# Designing a minibinder against bacterial cysteine synthase

The binder covers a patch of bacterial cysteine synthase where the end of a helix lies beside a loop and a strand, presenting both hydrophobic side chains and polar backbone groups. Every structure and binding effect described here is computed, not measured.

Target sequence: MSKIYQDNSLTIGNTPLVRLNRIGNGNILVKIESRNPSFSVKCRIGANMIWHAEKNNNINKNVKLIEATSGNTGIALAYVAASRNYRLTLTMPETMSIERKKILKSLGAELILTDGRYGMKGAISKANDIISRNPSKYFLLKQFENPANPEIHQITTGPEIWNDTNGNLDILISAVGTGGTITGITRYIKKIKRKKNLISIAVEPSESPVITQFLAGKAIEPGPHKIQGIGPGFIPKNLDLTIIDQVITVSSEEAILTAKELMKKEGILAGISSGAALYAAIKIQQQKKFSDKKIVVILPSSGERYLSTELFSEL

Starting binder: MEYIALFVLLVKNGKKHEQAFPFTEEILEENVRIRESGEYDEVFMKLWYFDEDGIFTGVEYED

This is the structural model for those sequences.
């Protein structure tokens, strides 16, 4: 097989699965998605959403790609667009970090900042407004509902986990941003490999527990939190609730402390959402019925993305 | 004190409707009748259990 890729979008995935030796009881394996080309799990969907648009003849060099995102999806789309010679416009709240702006501009993205009071819904509305004025000039990727999102996890992330564990896992834990990661992996393992006894656990911020509220038949009441990349404040269409077995809430404080422990005790440079996912694994492992179960946890991103956050602020 | 909710997914012609209800026998029976009617391509149901603080404690699939 050739070792020379045609462009950097093709280098997504094949991320390592690593045992934790000091956190937990030896039954926790973590999948390090920061080993993707732009250092997050979102590299997979950035590639596949653009590849899918190419295969369906939805885009060409005269069409500008557009997406509402303030985080790792934006960086992923930017590097894929640059590697494949597309123009990209990103809408995002004005409150995002200066580091994020610099990375996106360096990758050639055009940034349109929106009022921070309206959060991601405001950024989404702005993207839709831009398209409505010139619908033939733009292609919206729609990360929260685009089936290419969970698809790339079903065909890459899921098989990687299955092959690396030889099918020997009991519990999958994934924090929910778009829902594509947990959805795609769980579809592969439960439906394609027919391991129906897999327990799939979604993680969300306790400060904004919209999945829990929705499933309880209650009004959705989102709130602010510090766990960047998850908890968007609504139920994503890419989250398949029929295959999820449990939802665990994790506070911003719990997530930050656990991310610090990952770095200090395991040498894994982890982002805040990685801490949230791992904290949920620690909680599950403390239950007697799960103490001997093999747990795979998705670590979505690198700690280097969060140098200016509370994750690195204490001395 | 245990709180129970019924999650329902209805699918017709590729269109999905998802909703959860506070559990009652009446809500369950109504959705079983809908499933048996053949009006929808798929009717999926699942019970979700919560403690008094609203924390998830369990799930039960309704076949």
């Amino acid at each position: 097989m050739s070792k020379i890729y045609q462009d950097n979008s093709l280098t997504i995935g094949n991320t390592p699965l690593v045992r934790l030796n000091r956190i937990g009881n030896g039954n926790i394996l973590v999948k390090i998605e920061s080993r993707n080309p732009s250092f997050s799990v979102k590299c997979r969907i950035g590639a596949n959403m653009i590849w899918h648009a190419e295969k369906n003849n939805n885009i060409n060099k005269n069409v500008k790609l557009i997406e509402a995102t303030s985080g790792n999806t934006g960086i992923a789309l930017a590097y894929v667009a640059a590697s494949r010679n597309y123009r990209l416009t990103l809408t995002m709240p004005e409150t995002m970090s200066i580091e994020r702006k610099k990375i996106l501009k360096s990758l050639g993205a055009e940034l349109i900042l929106t009022d921070g009071r309206y959060g991601m819904k405001g950024a989404i509305s702005k993207a839709n407004d831009i398209i409505s004025r010139n619908p033939s000039k733009y292609f919206l990727l729609k990360q929260f509902e685009n089936p290419a999102n969970p698809e790339i996890h079903q065909i890459t992330t899921g098989p990687e986990i299955w092959n690396d564990t030889n099918g020997n896992l009991d519990i999958l834990i994934s924090a929910v941003g778009t829902g594509g990661t947990i959805t795609g992996i769980t579809r592969y393992i439960k439906k394609i490999k027919r391991k129906k006894n897999l327990i799939s656990i979604a993680v969300e911020p306790s400060e904004s527990p919209v999945i829990t509220q929705f499933l309880a038949g209650k009004a959705i009441e989102p709130g602010p939190h510090k766990i960047q990349g998850i908890g968007p404040g609504f139920i994503p269409k890419n989250l398949d609730l029929t295959i999820i077995d449990q939802v665990i809430t994790v506070s911003s404080e719990e997530a930050i402390l656990t991310a610090k422990e990952l770095m200090k005790k395991e040498g894994i440079l982890a982002g805040i959402s990685s801490g949230a996912a791992l904290y949920a694994a620690i909680k599950i492992q403390q239950q007697k019925k799960f103490s001997d179960k093999k747990i795979v946890v998705i670590l979505p991103s690198s700690g280097e993305r969060y140098l200016s956050t509370e994750l690195f602020s204490e001395l | 004190m245990e709180y129970i909710a019924l999650f329902v997914l209805l699918v017709k012609n590729g269109k999905k409707h998802e909703q959860a209800f506070p559990f009652t026998e009446e809500i369950l029976e109504e959705n079983v009748r809908i499933r048996e009617s053949g009006e929808y391509d798929e009717v999926f149901m699942k019970l979700w259990y919560f403690d008094e603080d609203g924390i998830f404690t369990g799930v039960e699939y309704e076949d």

Residues numbered up to 63 are the binder's here, and higher numbers are the target's. Each mutant is made from the parent, the best design so far, and compared with it.

## Mutant 1

Problem: Determine whether binding rises after mutating phenylalanine 7 to methionine, leucine 9 to alanine, phenylalanine 44 to arginine and lysine 46 to asparagine.

Solution: No, predicted binding falls sharply, and no reliable pose emerges. In the parent, Phe7 rests on target Phe214, Leu215 and Leu241, while Leu9 and Phe44 touch Thr242. Lys46 hydrogen-bonds to the backbone of Leu241, Thr242 and Ile244, which asparagine may be too short to reach.

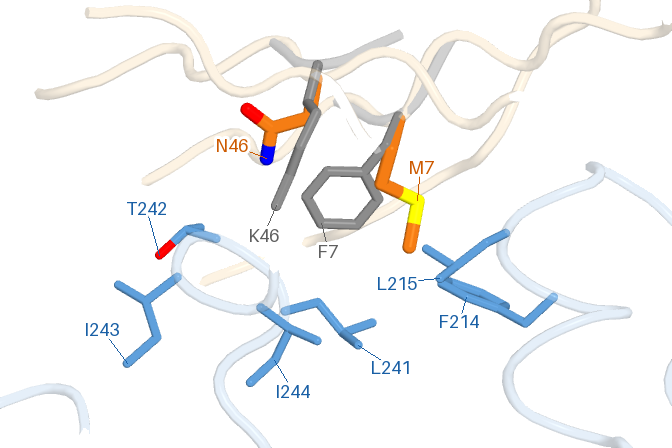
Phenylalanine 7 to methionine and lysine 46 to asparagine on the parent's pose (old gray, new orange), near target Phe214 and Thr242 (blue). In every panel, a dashed line is a polar contact in that particular model; the description keeps to bonds found in a majority of the models.

## Mutant 2

Problem: Is it true that alanine 5 to asparagine, glutamate 18 to valine, phenylalanine 44 to leucine and tryptophan 48 to leucine would leave binding unaffected?

Solution: No, modelled binding drops steeply, leaving the binder's placement uncertain. Trp48 spans target Leu215, Asp245, Gln246 and Val247. Leucine probably cannot cover as much, though any of the mutations may contribute.

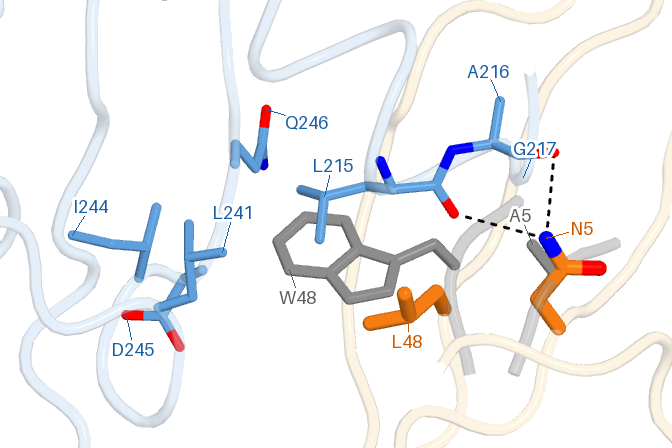
Tryptophan 48 to leucine and alanine 5 to asparagine, near target Leu215 and Ala216.

## Mutant 3

Problem: Classify the combination of alanine 5 to glutamine, leucine 9 to phenylalanine, phenylalanine 44 to methionine and phenylalanine 56 to tyrosine as affinity-enhancing, affinity-reducing or neutral.

Solution: It is predicted to be affinity-reducing. Tyr56 gains a hydrogen bond to the target's Asp245 backbone and Gln5 reaches Leu215, but binder Tyr3 stops packing against Ala216. The larger Gln5 may crowd that corner.

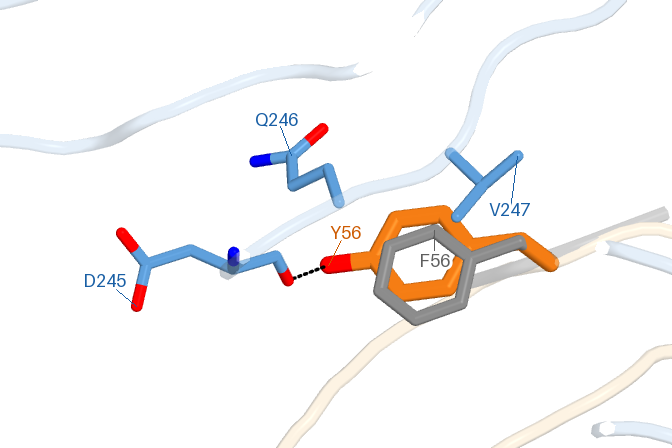
Phenylalanine 56 to tyrosine, near target Asp245 and Gln246.

## Mutant 4

Problem: Tell me if glutamate 18 to arginine with tyrosine 61 to asparagine compromises binding.

Solution: Yes, computed binding is compromised. Where Glu18 only grazes the target, Arg18 hydrogen-bonds to the backbone of Ile235, Pro236 and Leu239. However, Asn61 loses tyrosine's hydrogen bond to Asp245, which may outweigh that gain.

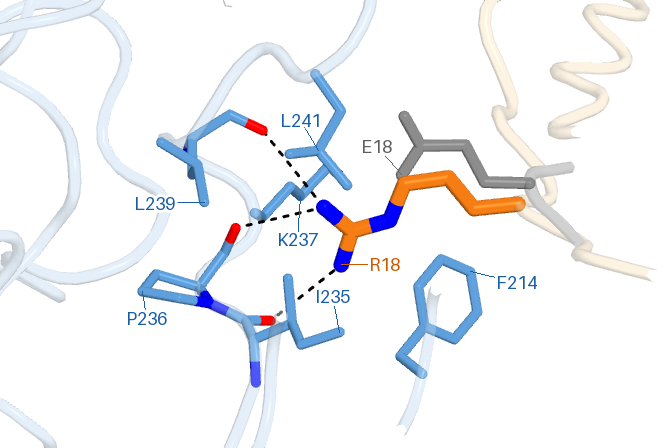
Glutamate 18 to arginine, near target Ile235, Pro236 and Leu239.

## Mutant 5

Problem: Do alanine 20 to threonine, isoleucine 55 to glutamine, phenylalanine 56 to lysine and valine 59 to arginine leave affinity intact?

Solution: No, predicted affinity drops greatly, without a convincing complex. Ala20, Phe56 and Val59 lie against target Leu215, Gln246 and Asp245 respectively, and polar or charged replacements may disturb this fit.

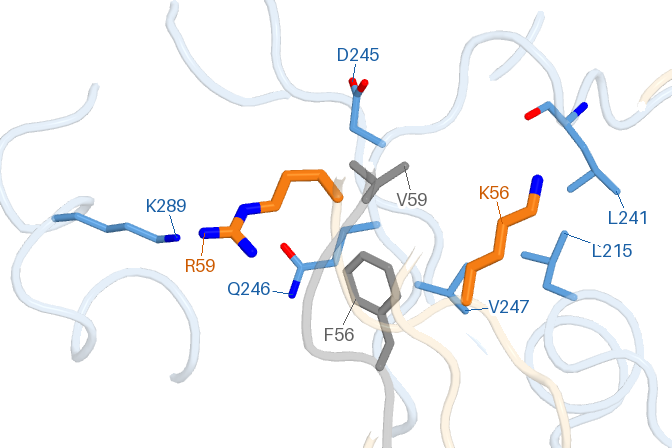
Valine 59 to arginine and phenylalanine 56 to lysine on the parent's pose, near target Asp245 and Gln246.

## Mutant 6

Problem: Indicate whether alanine 5 to serine with phenylalanine 7 to tyrosine raises, lowers or preserves binding.

Solution: The pair raises predicted binding, and this mutant becomes the parent. Ser5 still touches target Ala216 and adds a hydrogen bond to the Leu215 backbone, while Tyr7 keeps the ring's hydrophobic contacts. The new bond plausibly helps, but neither mutation is tested alone.

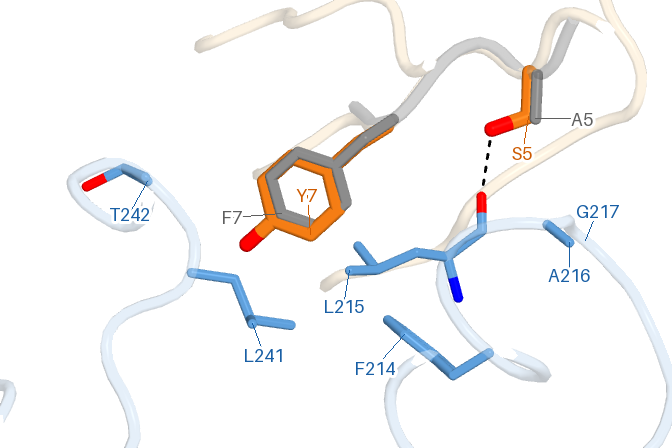
Alanine 5 to serine and phenylalanine 7 to tyrosine, near target Phe214, Leu215 and Ala216.

## Mutant 7

Problem: Determine whether binding rises after mutating leucine 9 to glycine and lysine 46 to leucine.

Solution: No, computed binding falls heavily, with no dependable pose. Leucine cannot donate lysine's hydrogen bonds to the target loop, and glycine, lacking a side chain to meet Thr242, may also loosen the binder's strand.

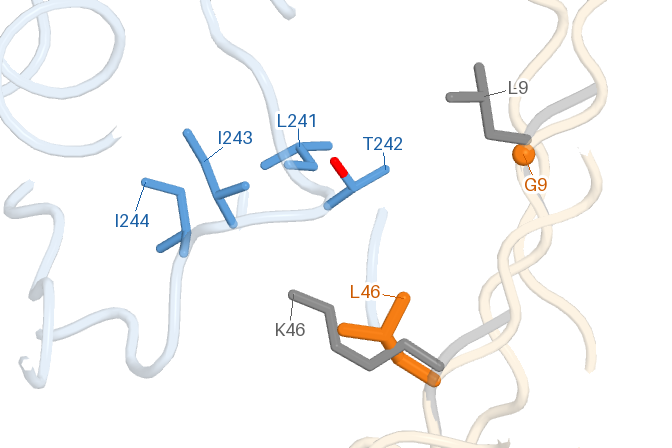
Lysine 46 to leucine and leucine 9 to glycine, near target Leu241 to Ile244.

## Mutant 8

Problem: Is it true that glutamate 18 to glutamine, phenylalanine 21 to tyrosine, glutamate 29 to glutamine and glutamate 62 to isoleucine would leave binding unaffected?

Solution: No, binding is expected to rise, and all four carry forward. Position 18 meets target Phe214 before and after, 21 still brushes Gly217, and 29 and 62 make no lasting contact. Three negative charges disappear, but the contacts do not explain the gain.

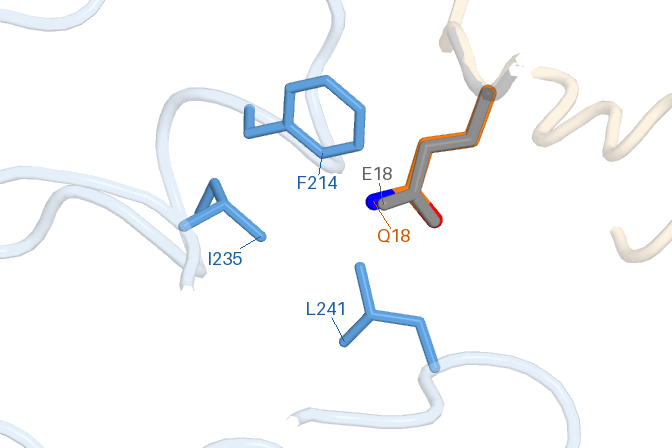
Glutamate 18 to glutamine, near target Phe214.

## Mutant 9

Problem: Classify glutamine 18 to tyrosine with tyrosine 61 to phenylalanine as affinity-enhancing, affinity-reducing or neutral.

Solution: The pair is modelled as strongly affinity-reducing, with uncertain placement. Phe61 lacks the hydroxyl that bonds to target Asp245, and Tyr18 may crowd Phe214. Either could be responsible.

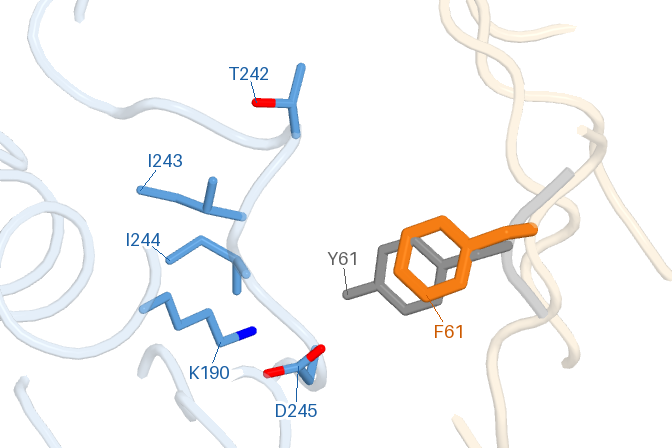
Tyrosine 61 to phenylalanine, near target Lys190 and Asp245.

## Mutant 10

Problem: Tell me if serine 5 to phenylalanine compromises binding.

Solution: Yes, predicted binding is severely compromised, and no clear pose remains. This single mutation removes the hydroxyl that bonds to the target's Leu215 backbone, and the ring probably finds too little room beside Ala216.

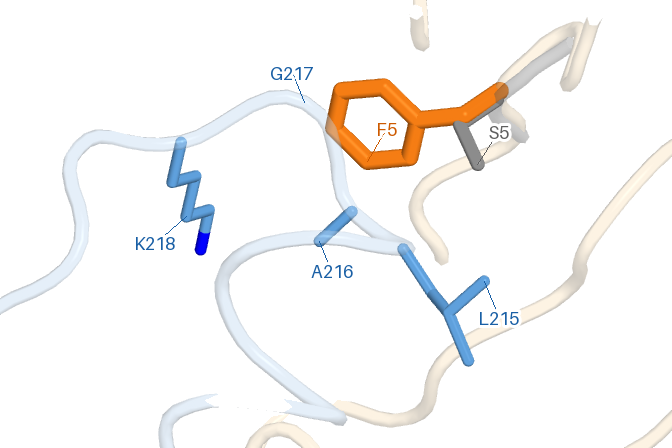
Serine 5 to phenylalanine on the parent's pose, near target Leu215 and Ala216.

## Mutant 11

Problem: Do tyrosine 7 to isoleucine and lysine 46 to isoleucine leave affinity intact?

Solution: No, computed affinity plunges, without a trustworthy complex. Isoleucine suits strands, but offers neither a broad ring for target Phe214, Leu215 and Leu241 nor an amino group for the loop backbone. Both losses may matter.

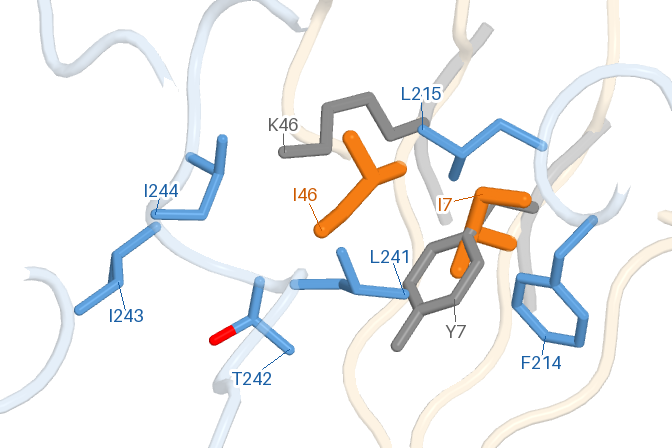
Tyrosine 7 and lysine 46 to isoleucine, near target Leu215 and Thr242.

## Mutant 12

Problem: Indicate whether combining tyrosine 7 to histidine, proline 22 to glutamate, phenylalanine 50 to histidine and tyrosine 61 to arginine raises, lowers or preserves binding.

Solution: It greatly lowers predicted binding, and the pose is unresolved. Tyr7 and Phe50 both cover target Leu215, a hydrophobic surface that smaller, polar histidines probably suit poorly. Tyr61's hydroxyl is lost too.

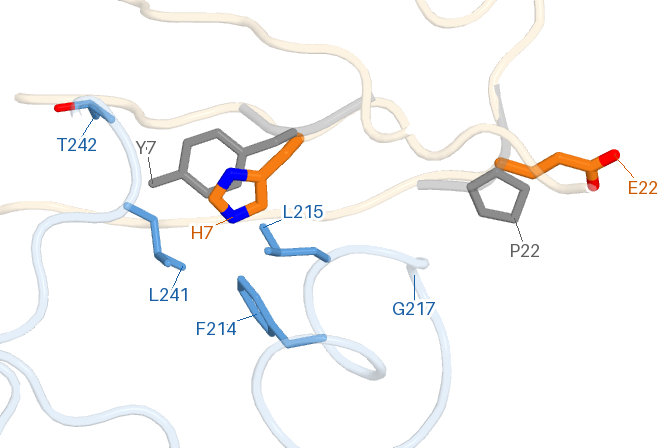
Tyrosine 7 to histidine and proline 22 to glutamate on the parent's pose, near target Leu215 and Gly217.

## Mutant 13

Problem: Determine whether binding rises after mutating tyrosine 3 to lysine, tyrosine 7 to methionine, alanine 20 to serine and phenylalanine 44 to glycine.

Solution: No, modelled binding falls far, with no settled placement. The rings covering target Ala216, Phe214 and Thr242 vanish together, likely stripping away much of the packing.

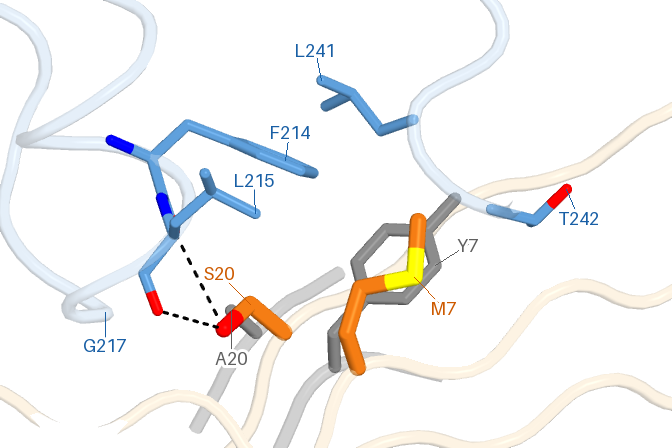
Tyrosine 7 to methionine and alanine 20 to serine, near target Phe214 and Leu215.

## Mutant 14

Problem: Is it true that alanine 20 to glutamate and phenylalanine 56 to glutamate would leave binding unaffected?

Solution: No, predicted binding drops sharply, and the complex is unreliable. Glu20 may bury a charge where alanine meets target Leu215, while Glu56, replacing the ring against Gln246, may repel Asp245.

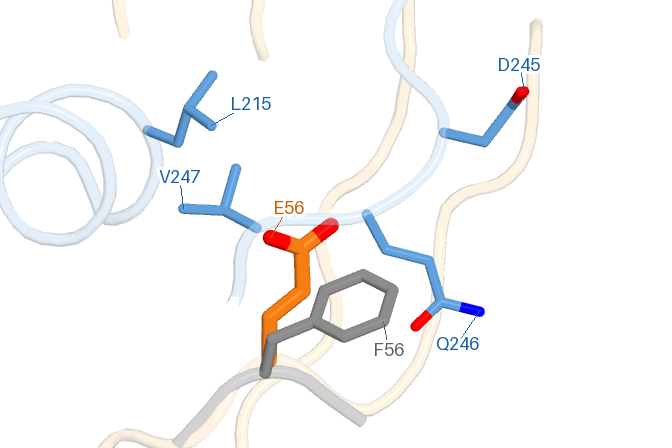
Phenylalanine 56 to glutamate on the parent's pose, near target Asp245 and Gln246.

## Mutant 15

Problem: Classify phenylalanine 56 to asparagine as affinity-enhancing, affinity-reducing or neutral.

Solution: It is computed to be affinity-enhancing and carries forward. This loop residue still touches target Gln246 and now hydrogen-bonds to the Val247 backbone, suggesting that a small amide suits the strand's edge. Binder Tyr61 also gains a hydrogen bond to Lys190, and Trp48 trades contact with Asp245 for Ile244.

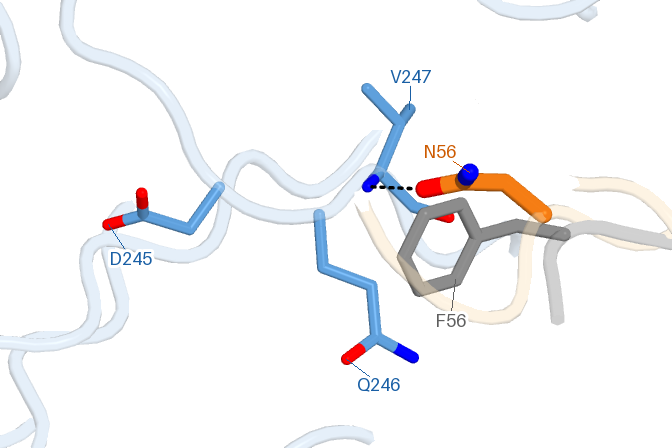
Phenylalanine 56 to asparagine, near target Gln246 and Val247.

## Mutant 16

Problem: Tell me if glutamine 18 to isoleucine with asparagine 56 to histidine compromises binding.

Solution: Yes, predicted binding suffers greatly. Both positions keep their target partners, so their own contacts do not explain it. Elsewhere, Tyr61 loses its bond to Lys190 and Trp48 trades Gln246 for Asp245, perhaps reflecting a poorer fit.

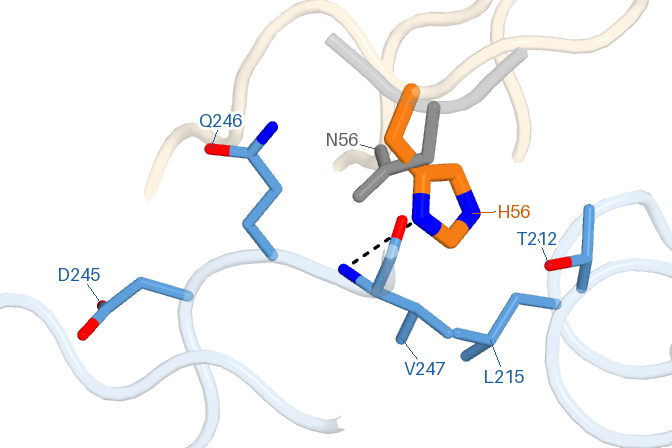
Asparagine 56 to histidine, near target Gln246 and Val247.

## What the target wants

The best design is mutant 15, which inherits the mutations of mutants 6 and 8 and is predicted to bind far better than the start.

Final binder: MEYISLYVLLVKNGKKHQQAYPFTEEILQENVRIRESGEYDEVFMKLWYFDEDGINTGVEYID

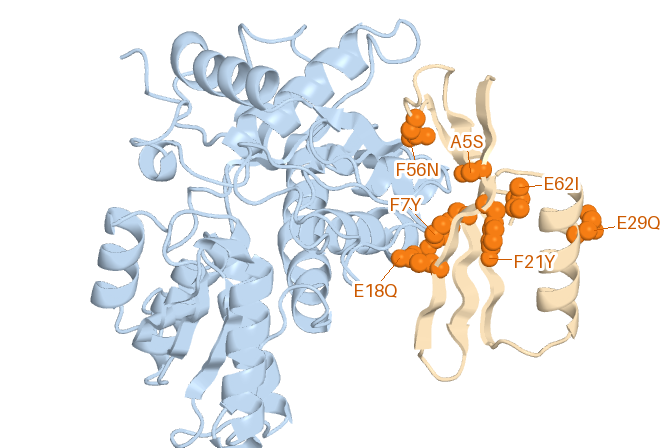
The final complex, with the target pale blue, the binder pale orange and side chains changed from the start as orange spheres.

The predictions favor a sheet bearing aromatic side chains at binder positions 3, 7, 48 and 50, gathered around target Phe214, Leu215 and Ala216, with Phe44 against Thr242. Among these rings they favor small residues, serine at 5 and alanine at 20. They also favor hydrogen bonds to the target backbone from Tyr3, Ser5, Lys46 and Asn56, and from Tyr61 to Lys190 and Asp245.

They disfavor bulk at 5, charge at 20 or 56, loss of the large rings, and replacement of Lys46 or Tyr61. Only positions 5 and 56 are tested by single mutations, so the other preferences are inferred from combinations.